Design review of a minibinder against a GntR-family transcriptional regulator

The target is a GntR-family DNA-binding transcriptional regulator from Actinomycetes, possibly represented here by a single domain.

Target sequence: MAERPGTAGAKVAARQRRPRAGSGESLGDQAYAHIRGAILQGRYRPNQRLPEDELATELSSSRTPVRVALMRLVDQGLVIRERQGWVVREHTPDEIREIYEVRCALESMATGLAAVRATDEQLATIAAFYDGDIEEFVSRPRAELGRMNRDFHHTIVQASGNGRLLGEWLRNRDFGITYNMAVLFTRDEVVTCVEGHWRIVEALSRRDRAEAERQARIHVEDVQAASSRRLDDLQAAGGLYQA

Starting binder, 68 residues: MTKDEKKEVFKNQKQELRIAMKDDNKKKAKEAKKLYPQLEKAYSDYLKTGDDKQFLIVAVDIVFLLMQ

The site combines helices and loops from four stretches of the target: L40 to P46, S139 to A143, I177 to R187, and R230 to Q242. It mixes arginines with nonpolar side chains, and the binder meets it mainly through helices 1 and 3. All structures and binding outcomes here are computed, and none has been measured. Each mutant is compared with the parent, meaning the best design up to that point. Swaps are always in the binder, and target residues are identified as such.

1. F64Y adds a hydroxyl to a helix 3 ring that rests against target G42, R45 and P46. The swap is predicted to be neutral, and the parent stays. Tyrosine keeps those neighbors and reaches target I177, while binder E5 loses its salt bridge to target R230. The shared aromatic ring probably does most of the work.

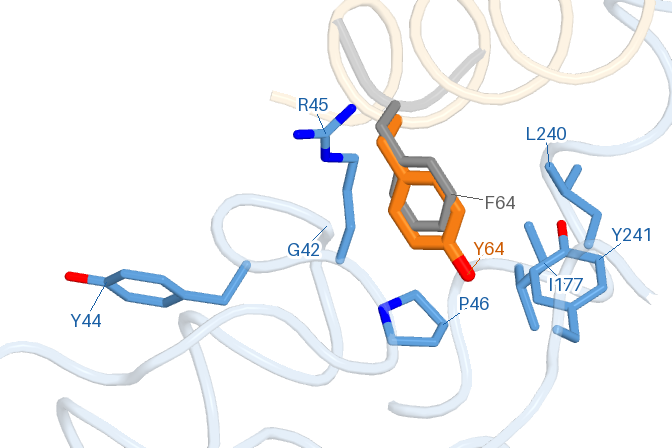
F64Y near target G42, R45, P46 and I177, with the old side chain gray, the new one orange and target residues blue. Dashes in these pictures mark polar contacts in a single prediction; a bond that most other predictions lack is treated as absent in the text.

2. E5P replaces a helix 1 glutamate that touches target T186 and pairs with target R230, close to the like-charged target D233. This is predicted to be strongly deleterious. Proline touches target R230 without a salt bridge, and binder M1 loses its hydrogen bond to target D233. Both the missing charge and proline's tendency to disturb helices may contribute.

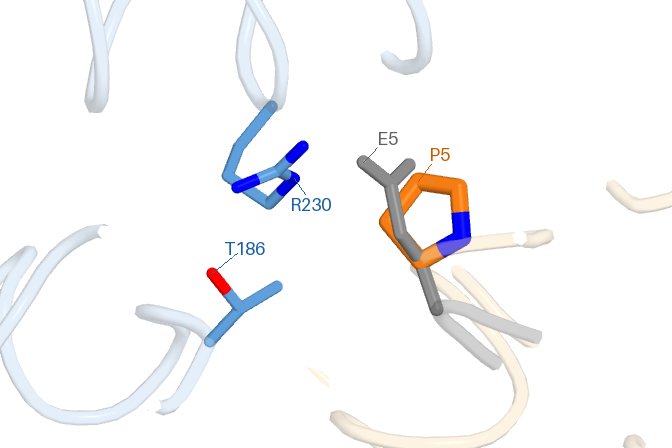
E5P beside target T186 and R230.

3. V60T changes a helix 3 valine lying against target L234 and L240. The mutant is predicted to be beneficial and becomes the parent. Threonine retains both contacts and adds target G239, while binder F64 now reaches target L240. A side chain of valine's shape with a hydroxyl may suit this edge of a target loop, although no new hydrogen bond appears.

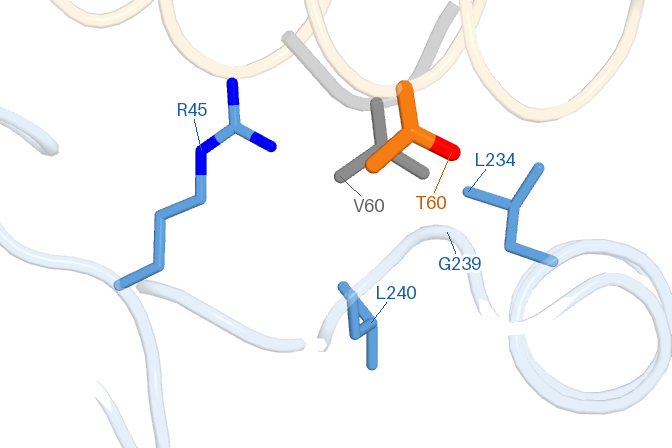
V60T among target L234, G239 and L240.

4. Q15R alters a helix 1 glutamine that only grazes target S139 and P141. It is predicted to be deleterious. Arginine hydrogen-bonds to the backbone of target S139 and R140 but comes close to target R142, and binder Q68 loses its backbone bond to target Q41. Charge repulsion may outweigh the new bonds.

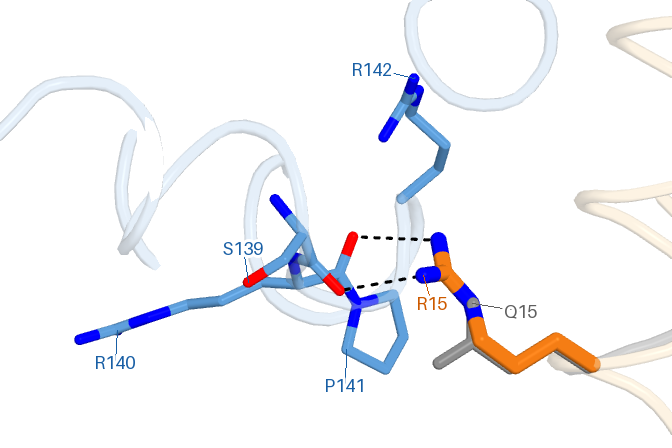
Q15R alongside target S139, R140, P141 and R142.

5. L56N and Q68L come together. Binder L56 sits in helix 3 against target L234 and A237, while the terminal Q68 bonds backbone to backbone with target Q41. The pair is predicted to be highly deleterious. Asparagine keeps only target A237, the terminal bond disappears, and binder F64 loses target G42 and L240. Poorer nonpolar packing is a plausible cause, but neither swap is isolated.

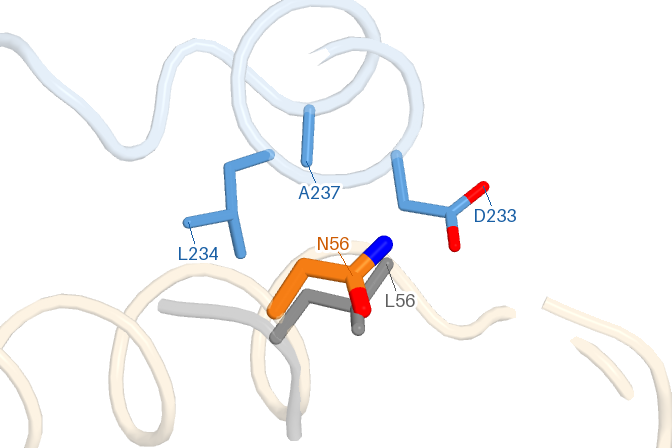
L56N with target D233, L234 and A237.

6. I57M replaces a helix 3 isoleucine in marginal contact with target A237 and G239. The predicted effect is neutral, so isoleucine is retained. Methionine merely brushes target G239, suggesting that neither side chain contributes much in this parent.

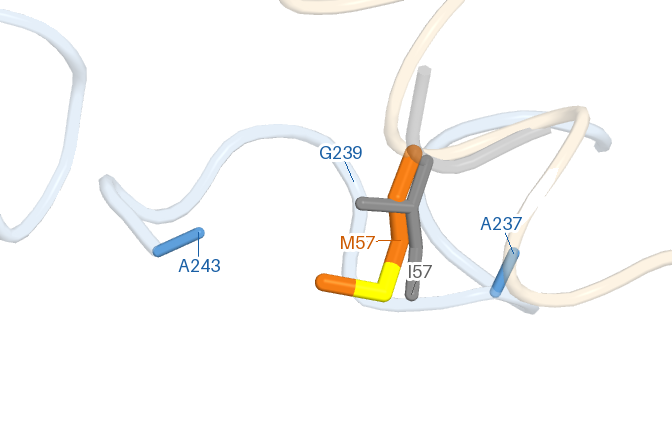
I57M near target A237, G239 and A243.

7. M1K is combined with N12L. Binder M1, in the opening loop, lies against target D233 and bonds to it through its backbone, while N12 in helix 1 skims target R142 and F185. Together they are predicted to be strongly deleterious. Lysine finds no stable partner, and leucine meets target R142 and L184. Losing the N-terminal contact may be costly, though the two effects cannot be separated.

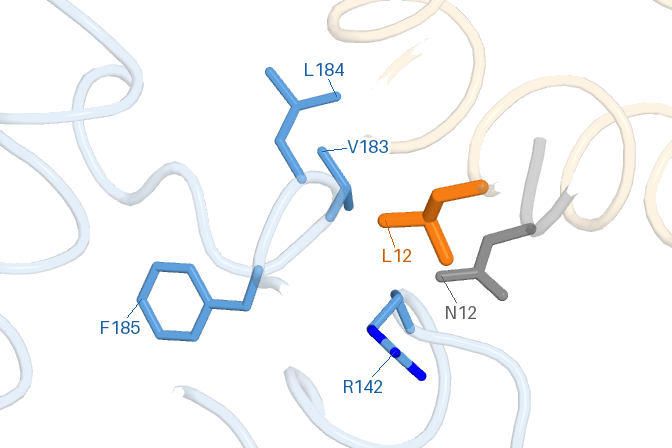
N12L among target R142, L184 and F185.

8. E16L and M67D alter both contact helices. Binder E16 touches target P141 and R142 and hydrogen-bonds to the backbone of target R142 and A143, while binder M67 rests on target Q41, G42 and T178. The combination is predicted to be severely deleterious. No reliable bound arrangement emerges, so there are no new contacts to interpret. Leucine cannot make glutamate's side-chain hydrogen bonds, but either swap could be responsible.

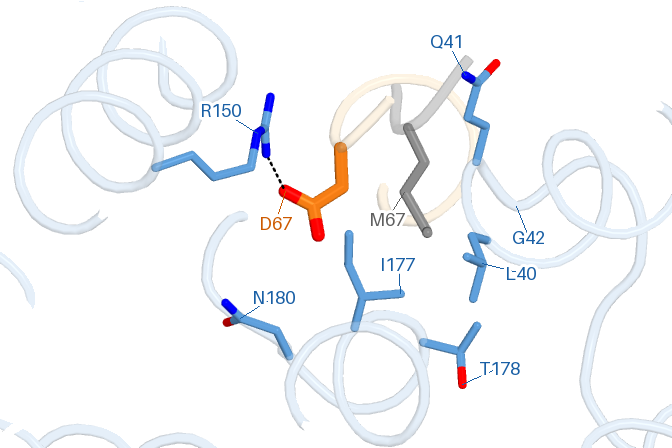
M67D with target Q41, G42, T178 and N180.

9. E5R reverses the charge of the glutamate that contacts target T186 and R230. The reversal is predicted to be strongly deleterious. Arginine forms a salt bridge with target D233 but sits near the positive target R230, and binder M1 loses its hydrogen bond. As with proline, disrupting the network around binder M1 and E5 is the likely cost.

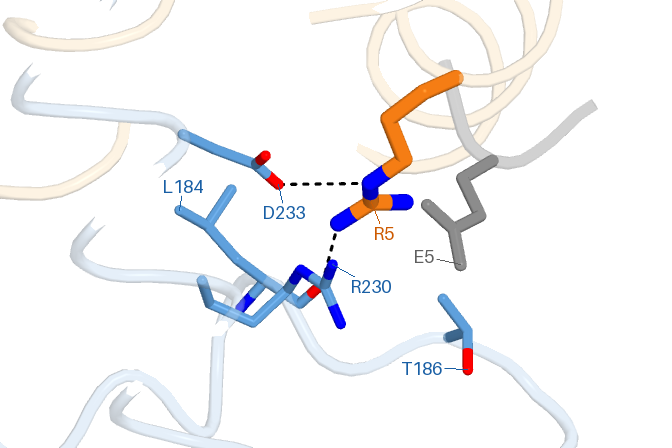
E5R near target T186, R230 and D233.

10. M1A shortens the first residue, which meets target D233 through both packing and a backbone hydrogen bond. This is predicted to be highly deleterious. Alanine preserves the bond but loses the packing, and binder M67 leaves target T178. The methionine side chain itself appears to matter, which could also account for mutant 7.

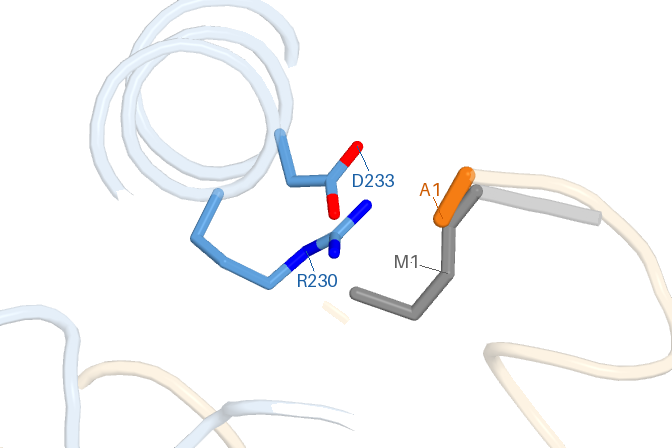
M1A beside target R230 and D233.

11. V9L and Q13E change helix 1 where V9 rests on target L184 and Q13 just reaches it. The mutant is predicted to be deleterious. Leucine keeps the same partner, glutamate only grazes target V183 and L184, and binder F64 and M67 lose some packing. Extra bulk or a charge beside this nonpolar patch could each explain the result.

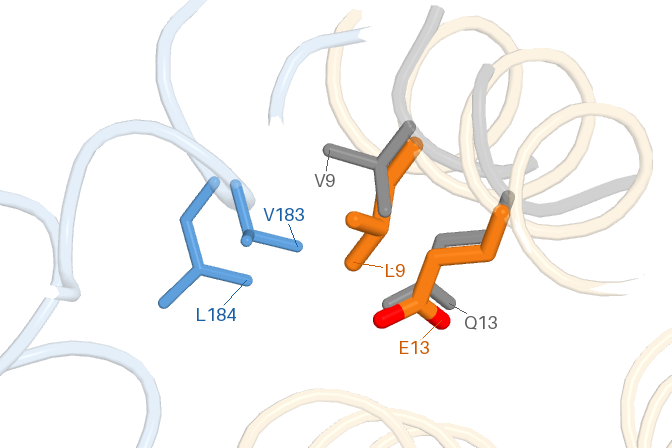
V9L and Q13E with target V183 and L184.

12. V63I enlarges a helix 3 valine seated against target V183 and L184. The added carbon is predicted to be deleterious. Isoleucine touches the same residues, so the contacts do not explain the outcome, though space here may be limited.

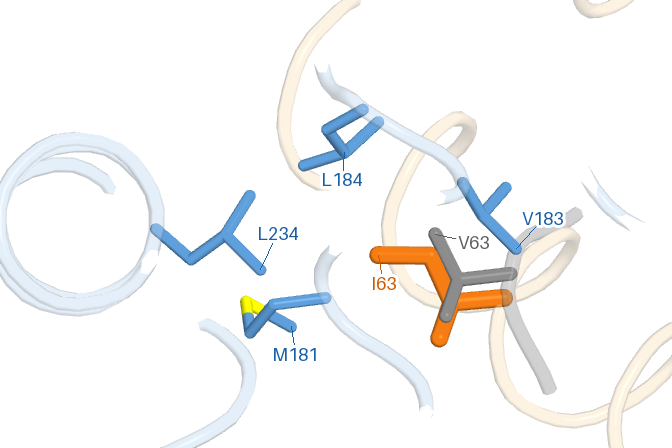
V63I among target M181, V183, L184 and L234.

13. N12I replaces the helix 1 asparagine that lightly contacts target R142 and F185. A deleterious effect is predicted. Isoleucine settles against target R142, which loses its salt bridge to binder E8, as it does in the mutant containing N12L. A nonpolar side chain may be a poor neighbor for this arginine.

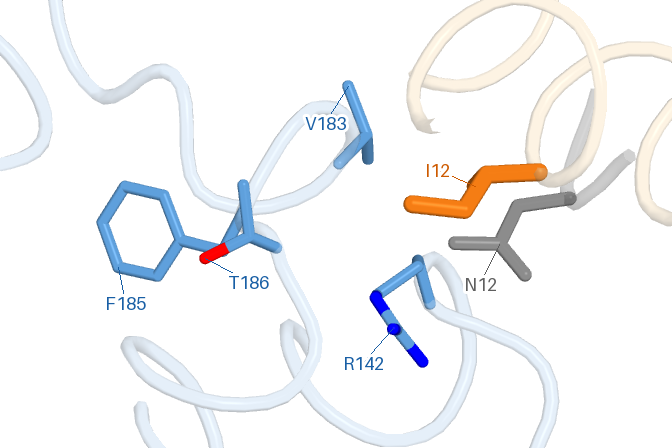
N12I near target R142, F185 and T186.

14. E16D shortens the helix 1 acid that touches target P141 and R142 and bonds to the backbone of target R142 and A143. The swap is predicted to be beneficial and joins V60T in the parent. Aspartate keeps these interactions and also lies against target A143, while binder N12 and Q15 meet target R142 and P141, respectively. The shorter acid may seat the helix more closely. Binder E8 loses its salt bridge to target R142, so that pairing seems dispensable.

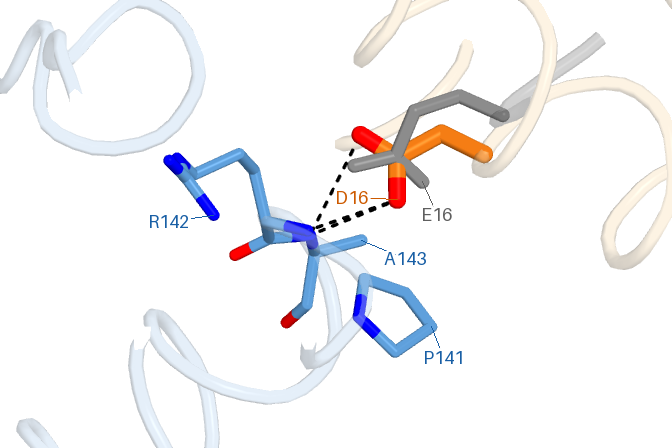
E16D beside target P141, R142 and A143.

15. E8H replaces a helix 1 glutamate that lies against target T186 and hydrogen-bonds to the backbone of target R187. It is predicted to be strongly deleterious. Histidine makes no lasting contact with the target. Even without its earlier salt bridge, glutamate seems important for holding this part of the site.

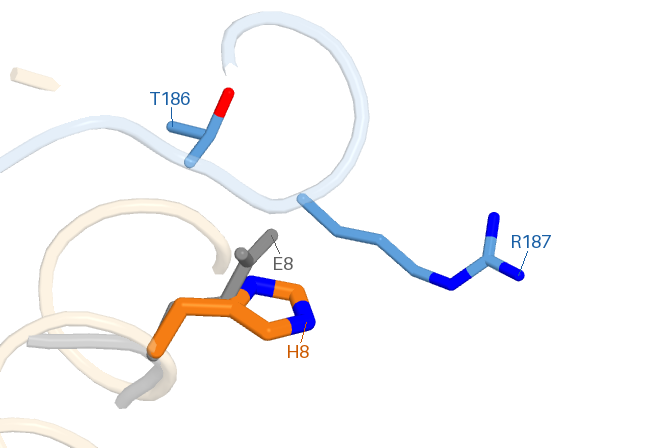
E8H with target T186 and R187.

16. Q13L is paired with M67K. Binder Q13 in helix 1 scarcely reaches target L184, while M67 in helix 3 touches target Q41, G42 and T178. The pair is predicted to be beneficial, and both swaps enter the parent. Leucine now rests on target L184. Lysine retains target Q41 and T178 and hydrogen-bonds to the backbone of target I177 and N180. Better nonpolar coverage and an amine suited to backbone carbonyls are both plausible gains, but neither can be credited alone.

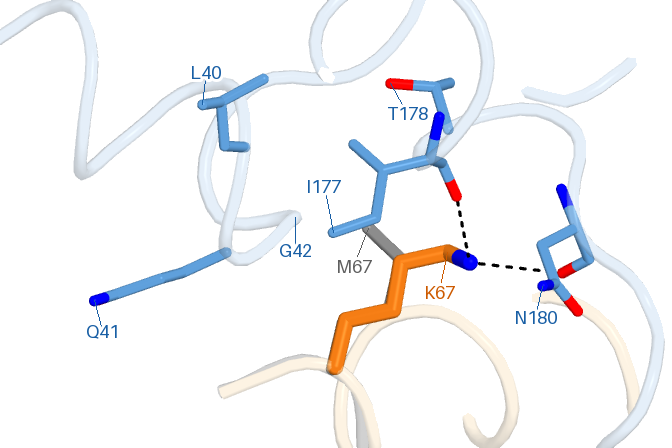
M67K among target Q41, I177, T178 and N180.

17. Q68K changes the terminal residue, which touches target Q41 and shares a backbone hydrogen bond with it. The swap is predicted to be neutral and is not carried forward. Lysine shifts its packing to target R43 while the bond persists, suggesting that the backbone matters more here than the choice between these side chains.

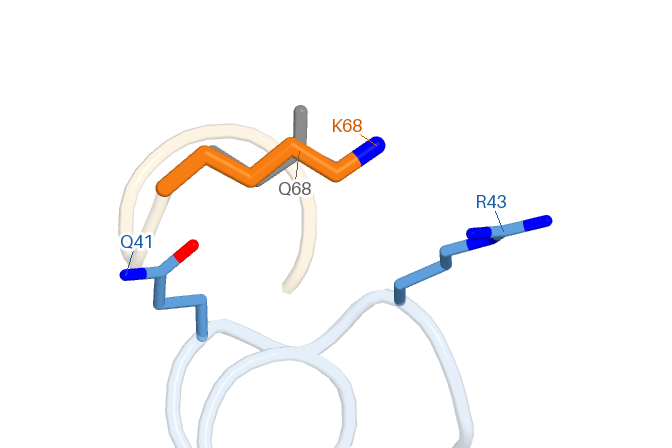
Q68K beside target Q41 and R43.

18. E8K accompanies I57T. Binder E8 contacts target T186 and R187, bonding to the latter's backbone, and binder I57 in this parent rests on target Q242. This mutant is predicted to be deleterious. Threonine hydrogen-bonds to target Q242, but lysine has no consistent contact. Given E8H, losing the glutamate is the likelier cause, although I57T is not tested alone.

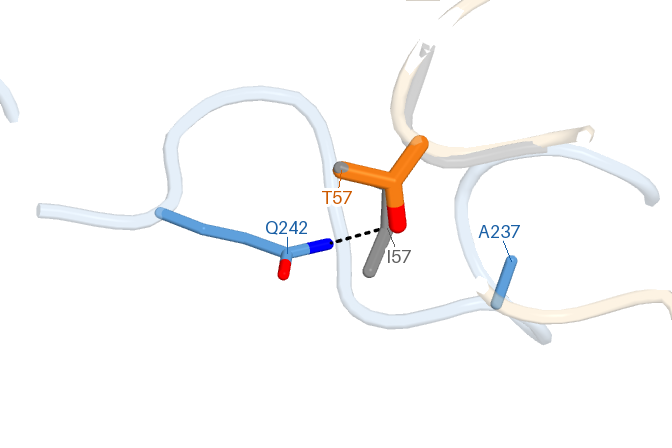
I57T near target A237 and Q242.

The best design is mutant 16, carrying Q13L, E16D, V60T and M67K. Together these swaps are predicted to be strongly beneficial relative to the starting binder, and the interface is modelled with confidence.

Final binder sequence: MTKDEKKEVFKNLKQDLRIAMKDDNKKKAKEAKKLYPQLEKAYSDYLKTGDDKQFLIVATDIVFLLKQ

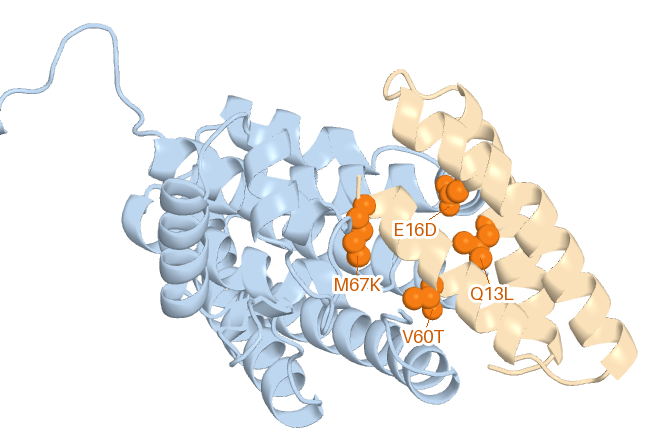
The final complex, with the target pale blue, the binder pale orange and side chains that differ from the start as orange spheres.

On the binder's N-terminal side, the predictions favor methionine at position 1 against target D233, followed by well-placed acids in helix 1. Glutamate at 5 pairs with target R230, glutamate at 8 bonds to the backbone of target R187, and aspartate at 16 bonds to the backbone of target R142 and A143. Target L184 is covered by nonpolar side chains: valines at binder positions 9 and 63, and leucine at 13.

Along helix 3, the favored design has leucine at 56, threonine at 60 beside target L240, and an aromatic ring at 64 against target G42, R45 and P46. Lysine at 67 bonds to the target backbone, though its predicted benefit is seen only together with leucine at 13. Binder D61 pairs with target R45 but is never varied. Methionine at 57 and lysine at 68 appear to be tolerated.

The predictions argue against trimming binder M1, removing the acids at 5 or 8, placing arginine at 15, putting a bulky nonpolar residue at 12, or enlarging 63. They also disfavor L56N with Q68L, E16L with M67D, and V9L with Q13E, without showing which member of each pair is responsible.